Interviewer: The target is a GNAT family N-acetyltransferase from an Actinomycetes bacterium: MELPHETQPVIHCERLDLHHLAADDLLTLSSDPENKSIYLDNGYRNPHRVLMEGPSPVRWRLPQVLADASVNKWFIRWMVERDSKVIVGSLSFHGPPDERGMLEIGLGVHEKFQRQGYAREALIGMWMWASEQPGVKVFRYTVDPNNEPSVGLVRGLGFNHVGQQIDEEDGPEDIYEMSVRDFCNRNLL

The starting nanobody, numbered sequentially along its chain, is: QVQLVESGGGLVQPGGSLRLSCAASGSTFPLLLSGWYRQAPGKQRELVAHIIGNGRTKYADSVKGRFTISRDNAKNTVYLQMNSLKPEDTAVYYCNELRLLGPGPRGGNVDFEESWGQGTQVTVSS

Designer: All structures and binding effects here are predicted from modelled interfaces, not measured.

Interviewer: Should L33V/F112L be avoided?

Designer: Yes, predicted binding drops sharply, so the starting design stays. The binder's Leu33, in CDR1, rests on target Leu27, and its Phe112, in CDR3, lies against target Arg59, Trp60 and Pro63. The candidate has no reliable bound pose. Both replacements are smaller and may leave hydrophobic gaps, but their effects can't be separated.

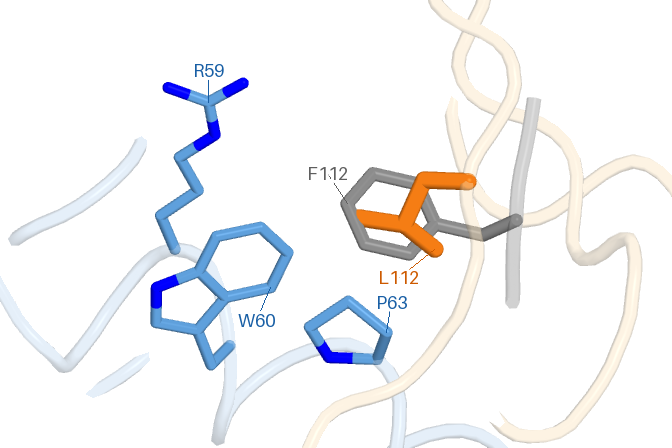
F112L beside target Arg59, Trp60 and Pro63, with the old side chain gray, the new one orange and target residues blue. These views use one predicted model apiece and draw its polar contacts as dashes; a bond that most other predictions lack is treated as absent in the text.

Interviewer: Can R56G be regarded as beneficial for engaging the target?

Designer: Yes, it is predicted to be beneficial, and this becomes the best design so far. In CDR2, Arg56 packs against target Met1 and Glu2 and hydrogen-bonds to the Glu2 backbone, whereas glycine only grazes them. Losing contacts doesn't explain a gain; perhaps arginine is costly to accommodate there.

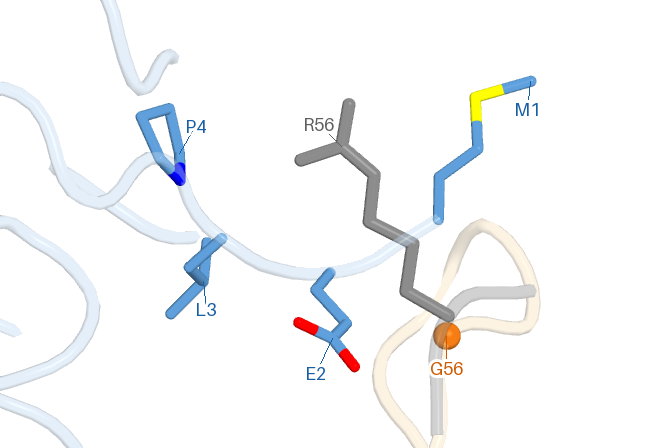
R56G near target Met1, Glu2 and Leu3.

Interviewer: With Gly56 in place, is L98F/N109H likely to harm binding?

Designer: No, it is predicted to be neutral, and isn't kept. In CDR3, Phe98 loses most of leucine's contact with target Pro63, while His109 settles against target His94, which asparagine only brushes. The two may offset each other.

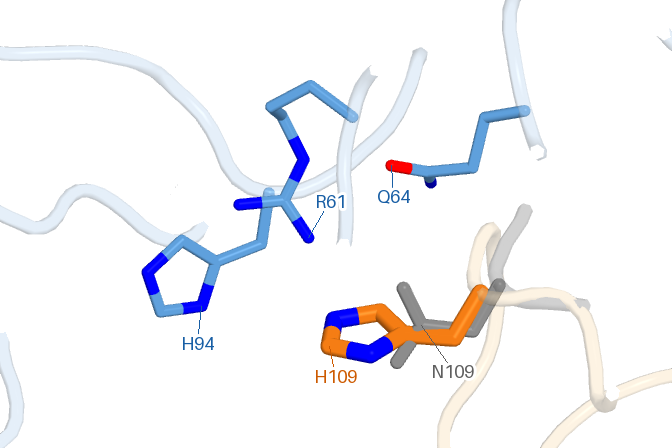
N109H near target Arg61, Gln64 and His94.

Interviewer: Good or bad for binding: L98Q/D111N?

Designer: Bad, in the prediction. Leu98 sits against target Pro63, but Gln98 only skims Pro63 and Leu66. Binder residue 111 has no consistent target contact either way. A polar amide may suit that nonpolar patch poorly, although removing the charge at 111 could also matter.

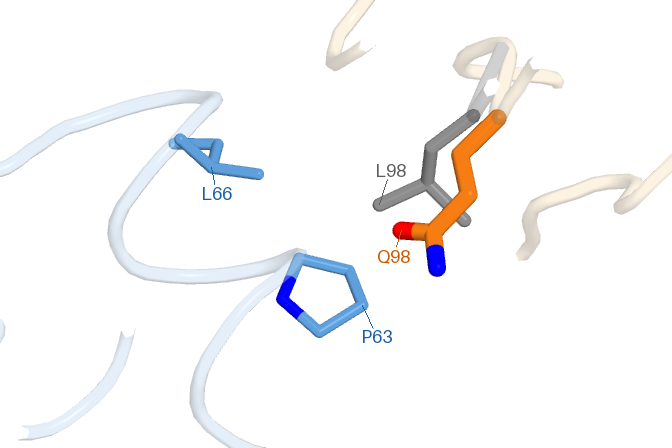
L98Q near target Pro63 and Leu66.

Interviewer: How would you characterise the impact of N54Y on the bound state?

Designer: The modelled bound state is essentially unaltered. In CDR2, tyrosine lies against target Met1, which Asn54 hardly reaches. Chain ends are often mobile, so covering this one may be worth little. Asn54 stays.

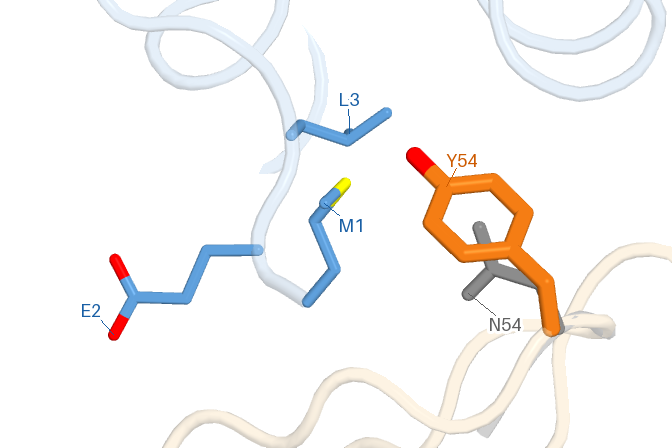
N54Y beside target Met1, Glu2 and Leu3.

Interviewer: Should G108Y/F112Y be avoided?

Designer: Not necessarily; it's predicted to be neutral. Tyr108 keeps glycine's backbone hydrogen bond to target Gln64, packs against His94 and Gly95, and hydrogen-bonds to Glu104. Tyr112 stays on target Pro63 and adds a hydrogen bond to the Arg59 backbone. However, binder Leu98 loses its packing on Pro63 and binder Arg106 its bond to His94, which may cancel the gains. Neither substitution is kept.

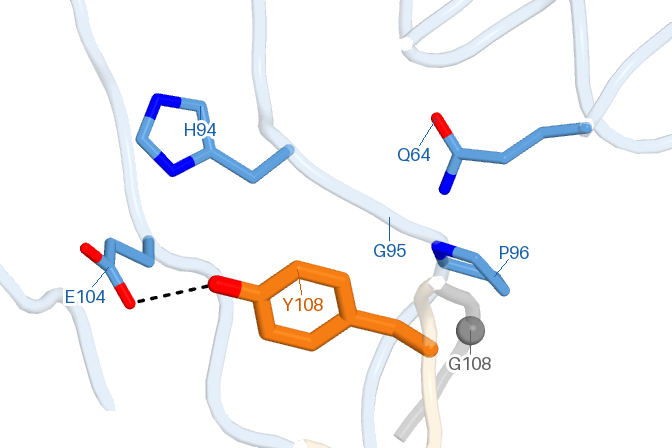
G108Y among target Gln64, His94, Gly95 and Glu104.

Interviewer: Can L33N/F112M be regarded as beneficial?

Designer: No, it is predicted to be severely detrimental, with no dependable pose. Leu33 now contacts target Leu27 and Leu66, and Phe112 covers Pro63. Putting a polar group between leucines and replacing a flat ring with a flexible chain could each undermine that packing.

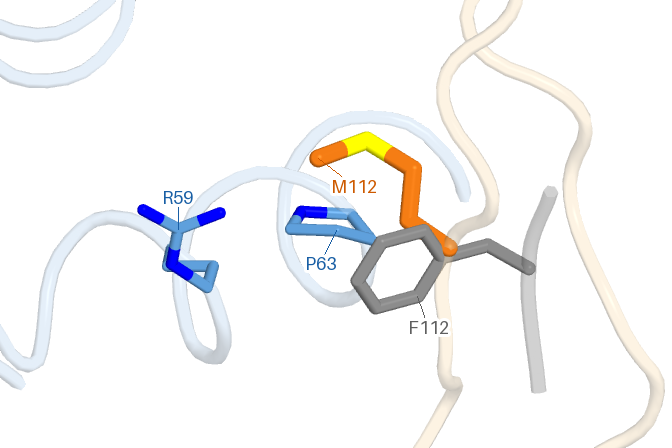
F112M laid onto the earlier design's pose, near target Arg59 and Pro63.

Interviewer: Is L32M/V110I likely to be harmful?

Designer: No, likely neutral by the prediction, so it isn't adopted. Binder Met32 retains leucine's contacts with target Pro63, Leu66 and Ala67, and Ile110 retains valine's with Pro63 and Gln64. Binder Arg106 loses its hydrogen bond to target His94. Both substituted sites seem to accept a similar hydrophobic side chain.

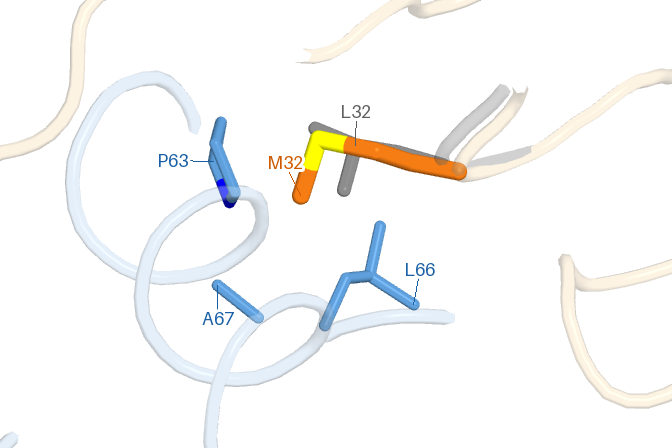
L32M against target Pro63, Leu66 and Ala67.

Interviewer: Good or bad for binding: G56Y?

Designer: Neither, as modelled, so glycine stays. Tyrosine turns glancing contact into packing against target Met1 and Glu2 and hydrogen-bonds to Glu2, while binder Asn54 gains a bond to the Met1 backbone. Bulk is evidently tolerated here, so size alone seems not to be arginine's drawback.

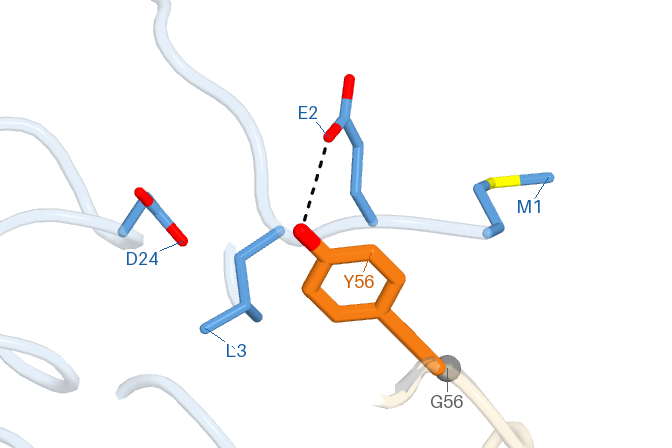
G56Y near target Met1, Glu2, Leu3 and Asp24.

Interviewer: What does H50F/V110N do to the bound state?

Designer: It is strongly destabilised in the prediction, and no trustworthy pose emerges. His50, in CDR2, ordinarily meets target Leu27, and Val110 meets Pro63 and Gln64. Phenylalanine may fit poorly, or asparagine may be too polar to cover the proline.

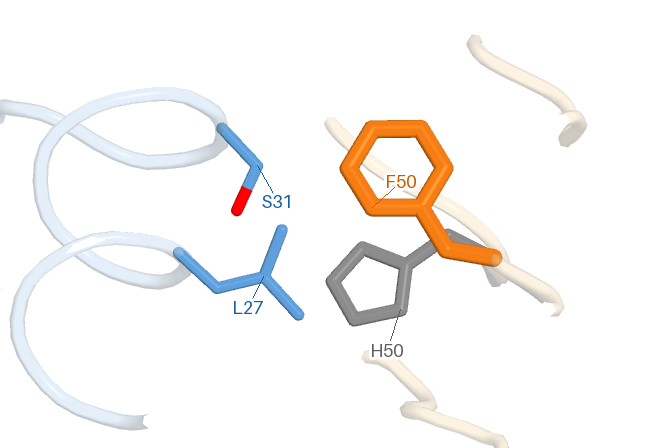
H50F near target Leu27 and Ser31.

Interviewer: Should G56D/F112L be avoided?

Designer: Yes, predicted binding drops steeply, without a credible pose. Aspartate puts negative charge where Gly56 brushes target Met1 and the acidic Glu2, and leucine removes the ring that covers target Pro63. F112L recurs from the first candidate, which makes it a suspect, though repulsion could contribute.

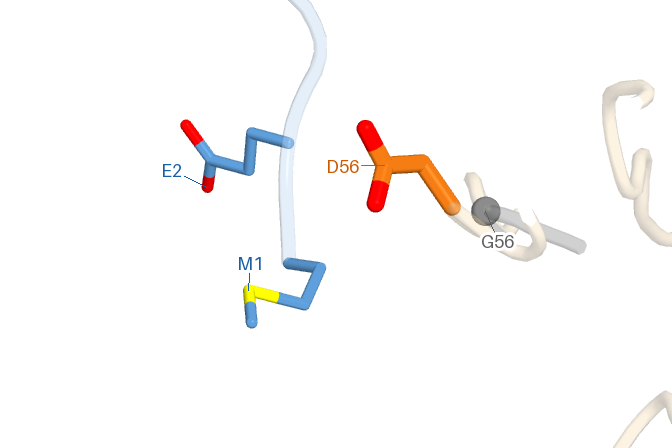
G56D beside target Met1 and Glu2.

Interviewer: Can R106E/N109H be regarded as beneficial?

Designer: No, it is predicted to be inconsequential, and isn't kept. Binder Arg106 forms salt bridges with target Glu104 and Asp167 and a hydrogen bond to His94; glutamate gives these up and only grazes Glu104 and Gln165. His109 hydrogen-bonds to target Arg61 and leans on His94. Either it compensates, or those salt bridges contribute less than their appearance suggests.

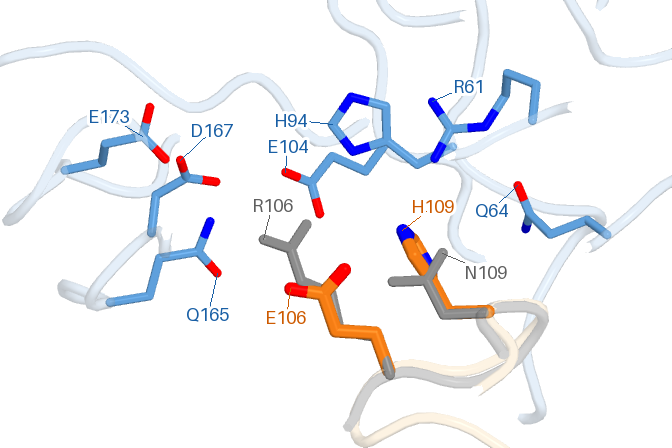
R106E and N109H near target Arg61, His94, Glu104 and Asp167.

Interviewer: Is H50V/G55M likely to be harmful?

Designer: Yes, it is predicted to be harmful. Val50 still contacts target Leu27, and Met55 just reaches Met1 and Leu3, where glycine has no lasting contact. Binder Lys58 gains packing on Leu27 and Thr28, but binder Leu33 loses Leu27. Altering CDR2 may disturb how the neighbouring CDR1 sits.

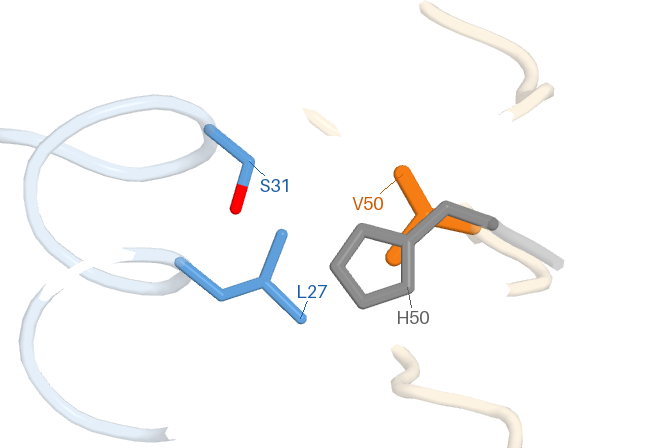
H50V near target Leu27 and Ser31.

Interviewer: Good or bad for binding: P30R/N109G?

Designer: Good, by the prediction, and it becomes the best design so far. In CDR1, Pro30 has no stable target contact, whereas Arg30 packs against target Ala67 and hydrogen-bonds to its backbone. Gly109, like asparagine, only brushes target Gln64 and His94, and no longer reaches Arg61. The new arginine contact is a plausible cause, but glycine's flexibility might help too.

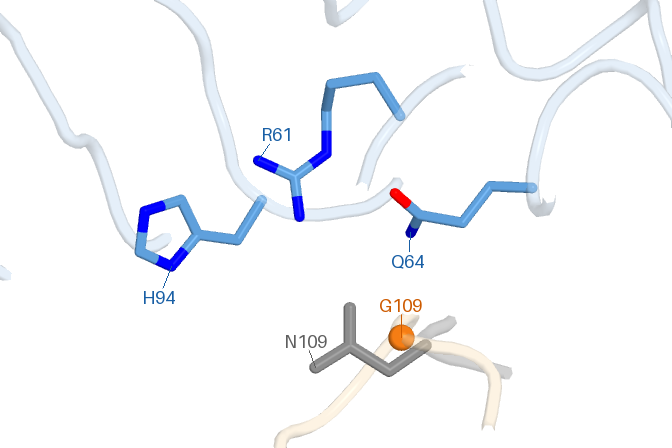
N109G near target Arg61, Gln64 and His94.

Interviewer: With Arg30 and Gly109 carried forward, how does L32K/F112L affect the bound state?

Designer: It is predicted to be greatly destabilised, with no convincing pose. Lysine brings charge to the nonpolar patch of target Pro63, Leu66 and Ala67 that Leu32 covers, and leucine replaces the ring lying on Trp60 and Pro63. Every candidate so far lacking an aromatic residue at 112 fares very badly, though each carries another substitution.

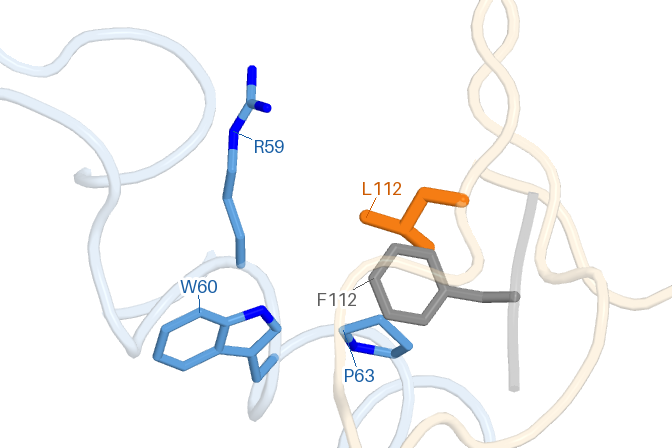
F112L beside target Arg59, Trp60 and Pro63.

Interviewer: Should I52L/G109N be avoided?

Designer: Yes, predicted binding drops. In CDR2, Ile52 contacts target Leu3 and Leu66, but Leu52 keeps only Leu3. Asn109 just grazes target Gln64, no longer reaching His94, and binder Arg106 loses its hydrogen bond to His94 and salt bridge with Glu104. Losses in either loop could be responsible.

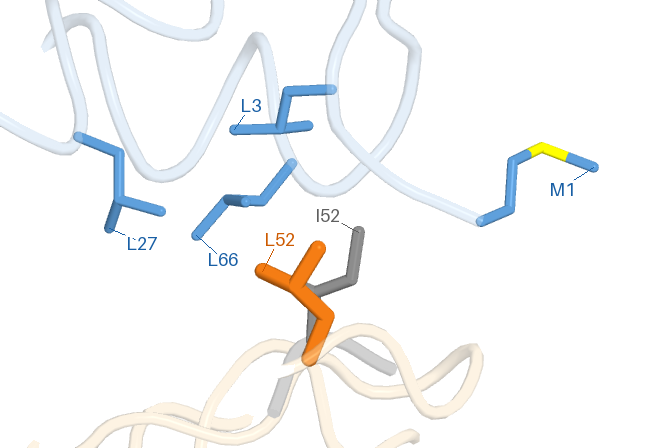
I52L near target Leu3, Leu27 and Leu66.

Interviewer: Can I52L/G109E be regarded as beneficial?

Designer: Yes, it is predicted to be beneficial, and becomes the best design so far. Leu52 trades target Leu66 for Glu2 while keeping Leu3. Glu109 forms a salt bridge with target Arg61, and both hydrogen-bonds to and packs against His94. Only position 109 differs from the previous candidate, so glutamate is favored over asparagine, probably for its charge and reach. Whether Leu52 helps is unresolved.

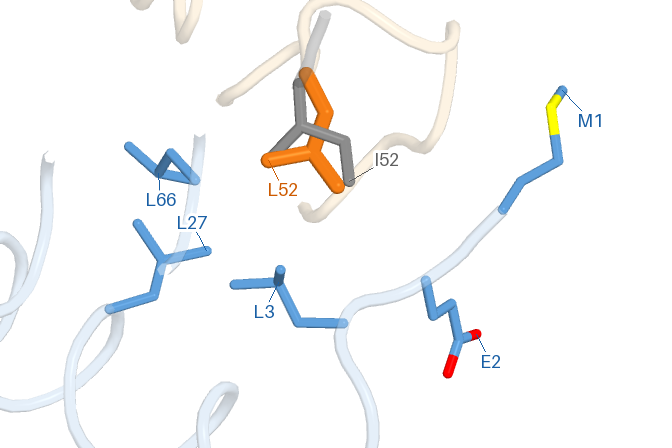
I52L near target Glu2, Leu3 and Leu66.

Interviewer: On that design, is K58R likely to be harmful?

Designer: No, it is expected to be neutral, so lysine stays. Binder Lys58 already makes a salt bridge with target Asp24 and a hydrogen bond to Thr28. Arginine keeps both, adding a bond to the Asp24 backbone and packing against Thr28. Either positive side chain seems sufficient.

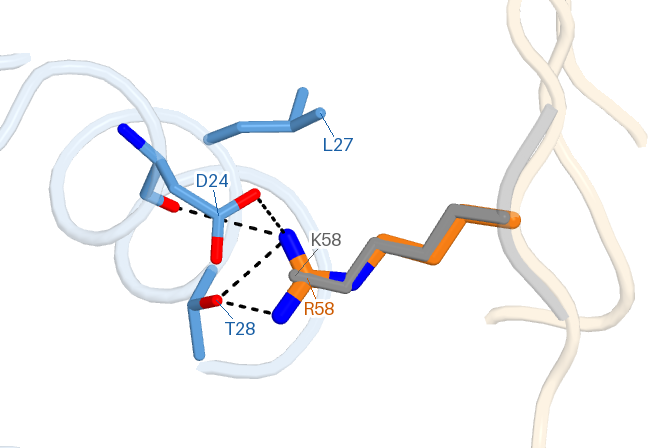
K58R near target Asp24, Leu27 and Thr28.

Interviewer: Which design is best overall?

Designer: The one carrying P30R/I52L/R56G/N109E. It has a confidently modelled interface and is predicted to bind far better than the start: QVQLVESGGGLVQPGGSLRLSCAASGSTFRLLLSGWYRQAPGKQRELVAHILGNGGTKYADSVKGRFTISRDNAKNTVYLQMNSLKPEDTAVYYCNELRLLGPGPRGGEVDFEESWGQGTQVTVSS

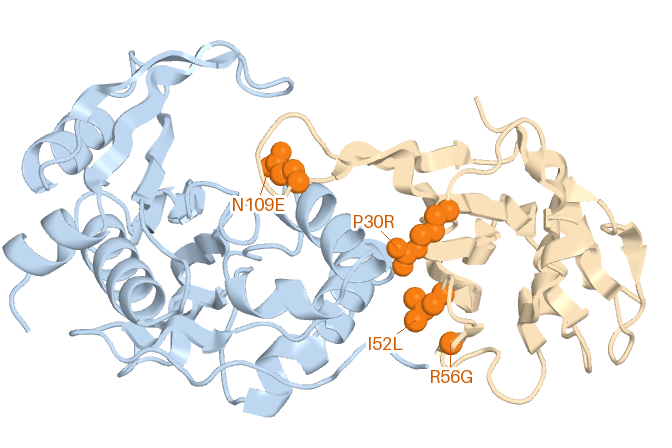
The final complex, with the target pale blue, the binder pale orange and side chains that differ from the start as orange spheres.

Interviewer: What does this target want from a binder?

Designer: The predictions favor hydrophobic cover over its helical surface. Binder Leu32, Leu98, Val110 and Phe112 surround target Pro63, while Leu33 and His50 meet Leu27, and framework Tyr37 and Leu47 rest on Ser31. An aromatic ring appears preferred at 112, and methionine at 32 with isoleucine at 110 is tolerated.

Around that core, they favor glutamate at binder position 109 for target Arg61 and His94, and accept lysine or arginine at 58 for Asp24. Arg30, reaching the target's Ala67 backbone, belongs to a favorable pair. Binder Arg106 bridges to target Glu104, Asp167 and Glu173, and binder Glu114 to Arg59, although Arg106 appears dispensable when His109 is present.

They disfavor arginine at binder position 56, and extra contact with the target's N-terminus earns little. Above all, they argue against losing the ring at 112, shrinking 33 or 50, or putting polar side chains at 32, 33, 98 or 110, though each of those warnings rests on paired substitutions.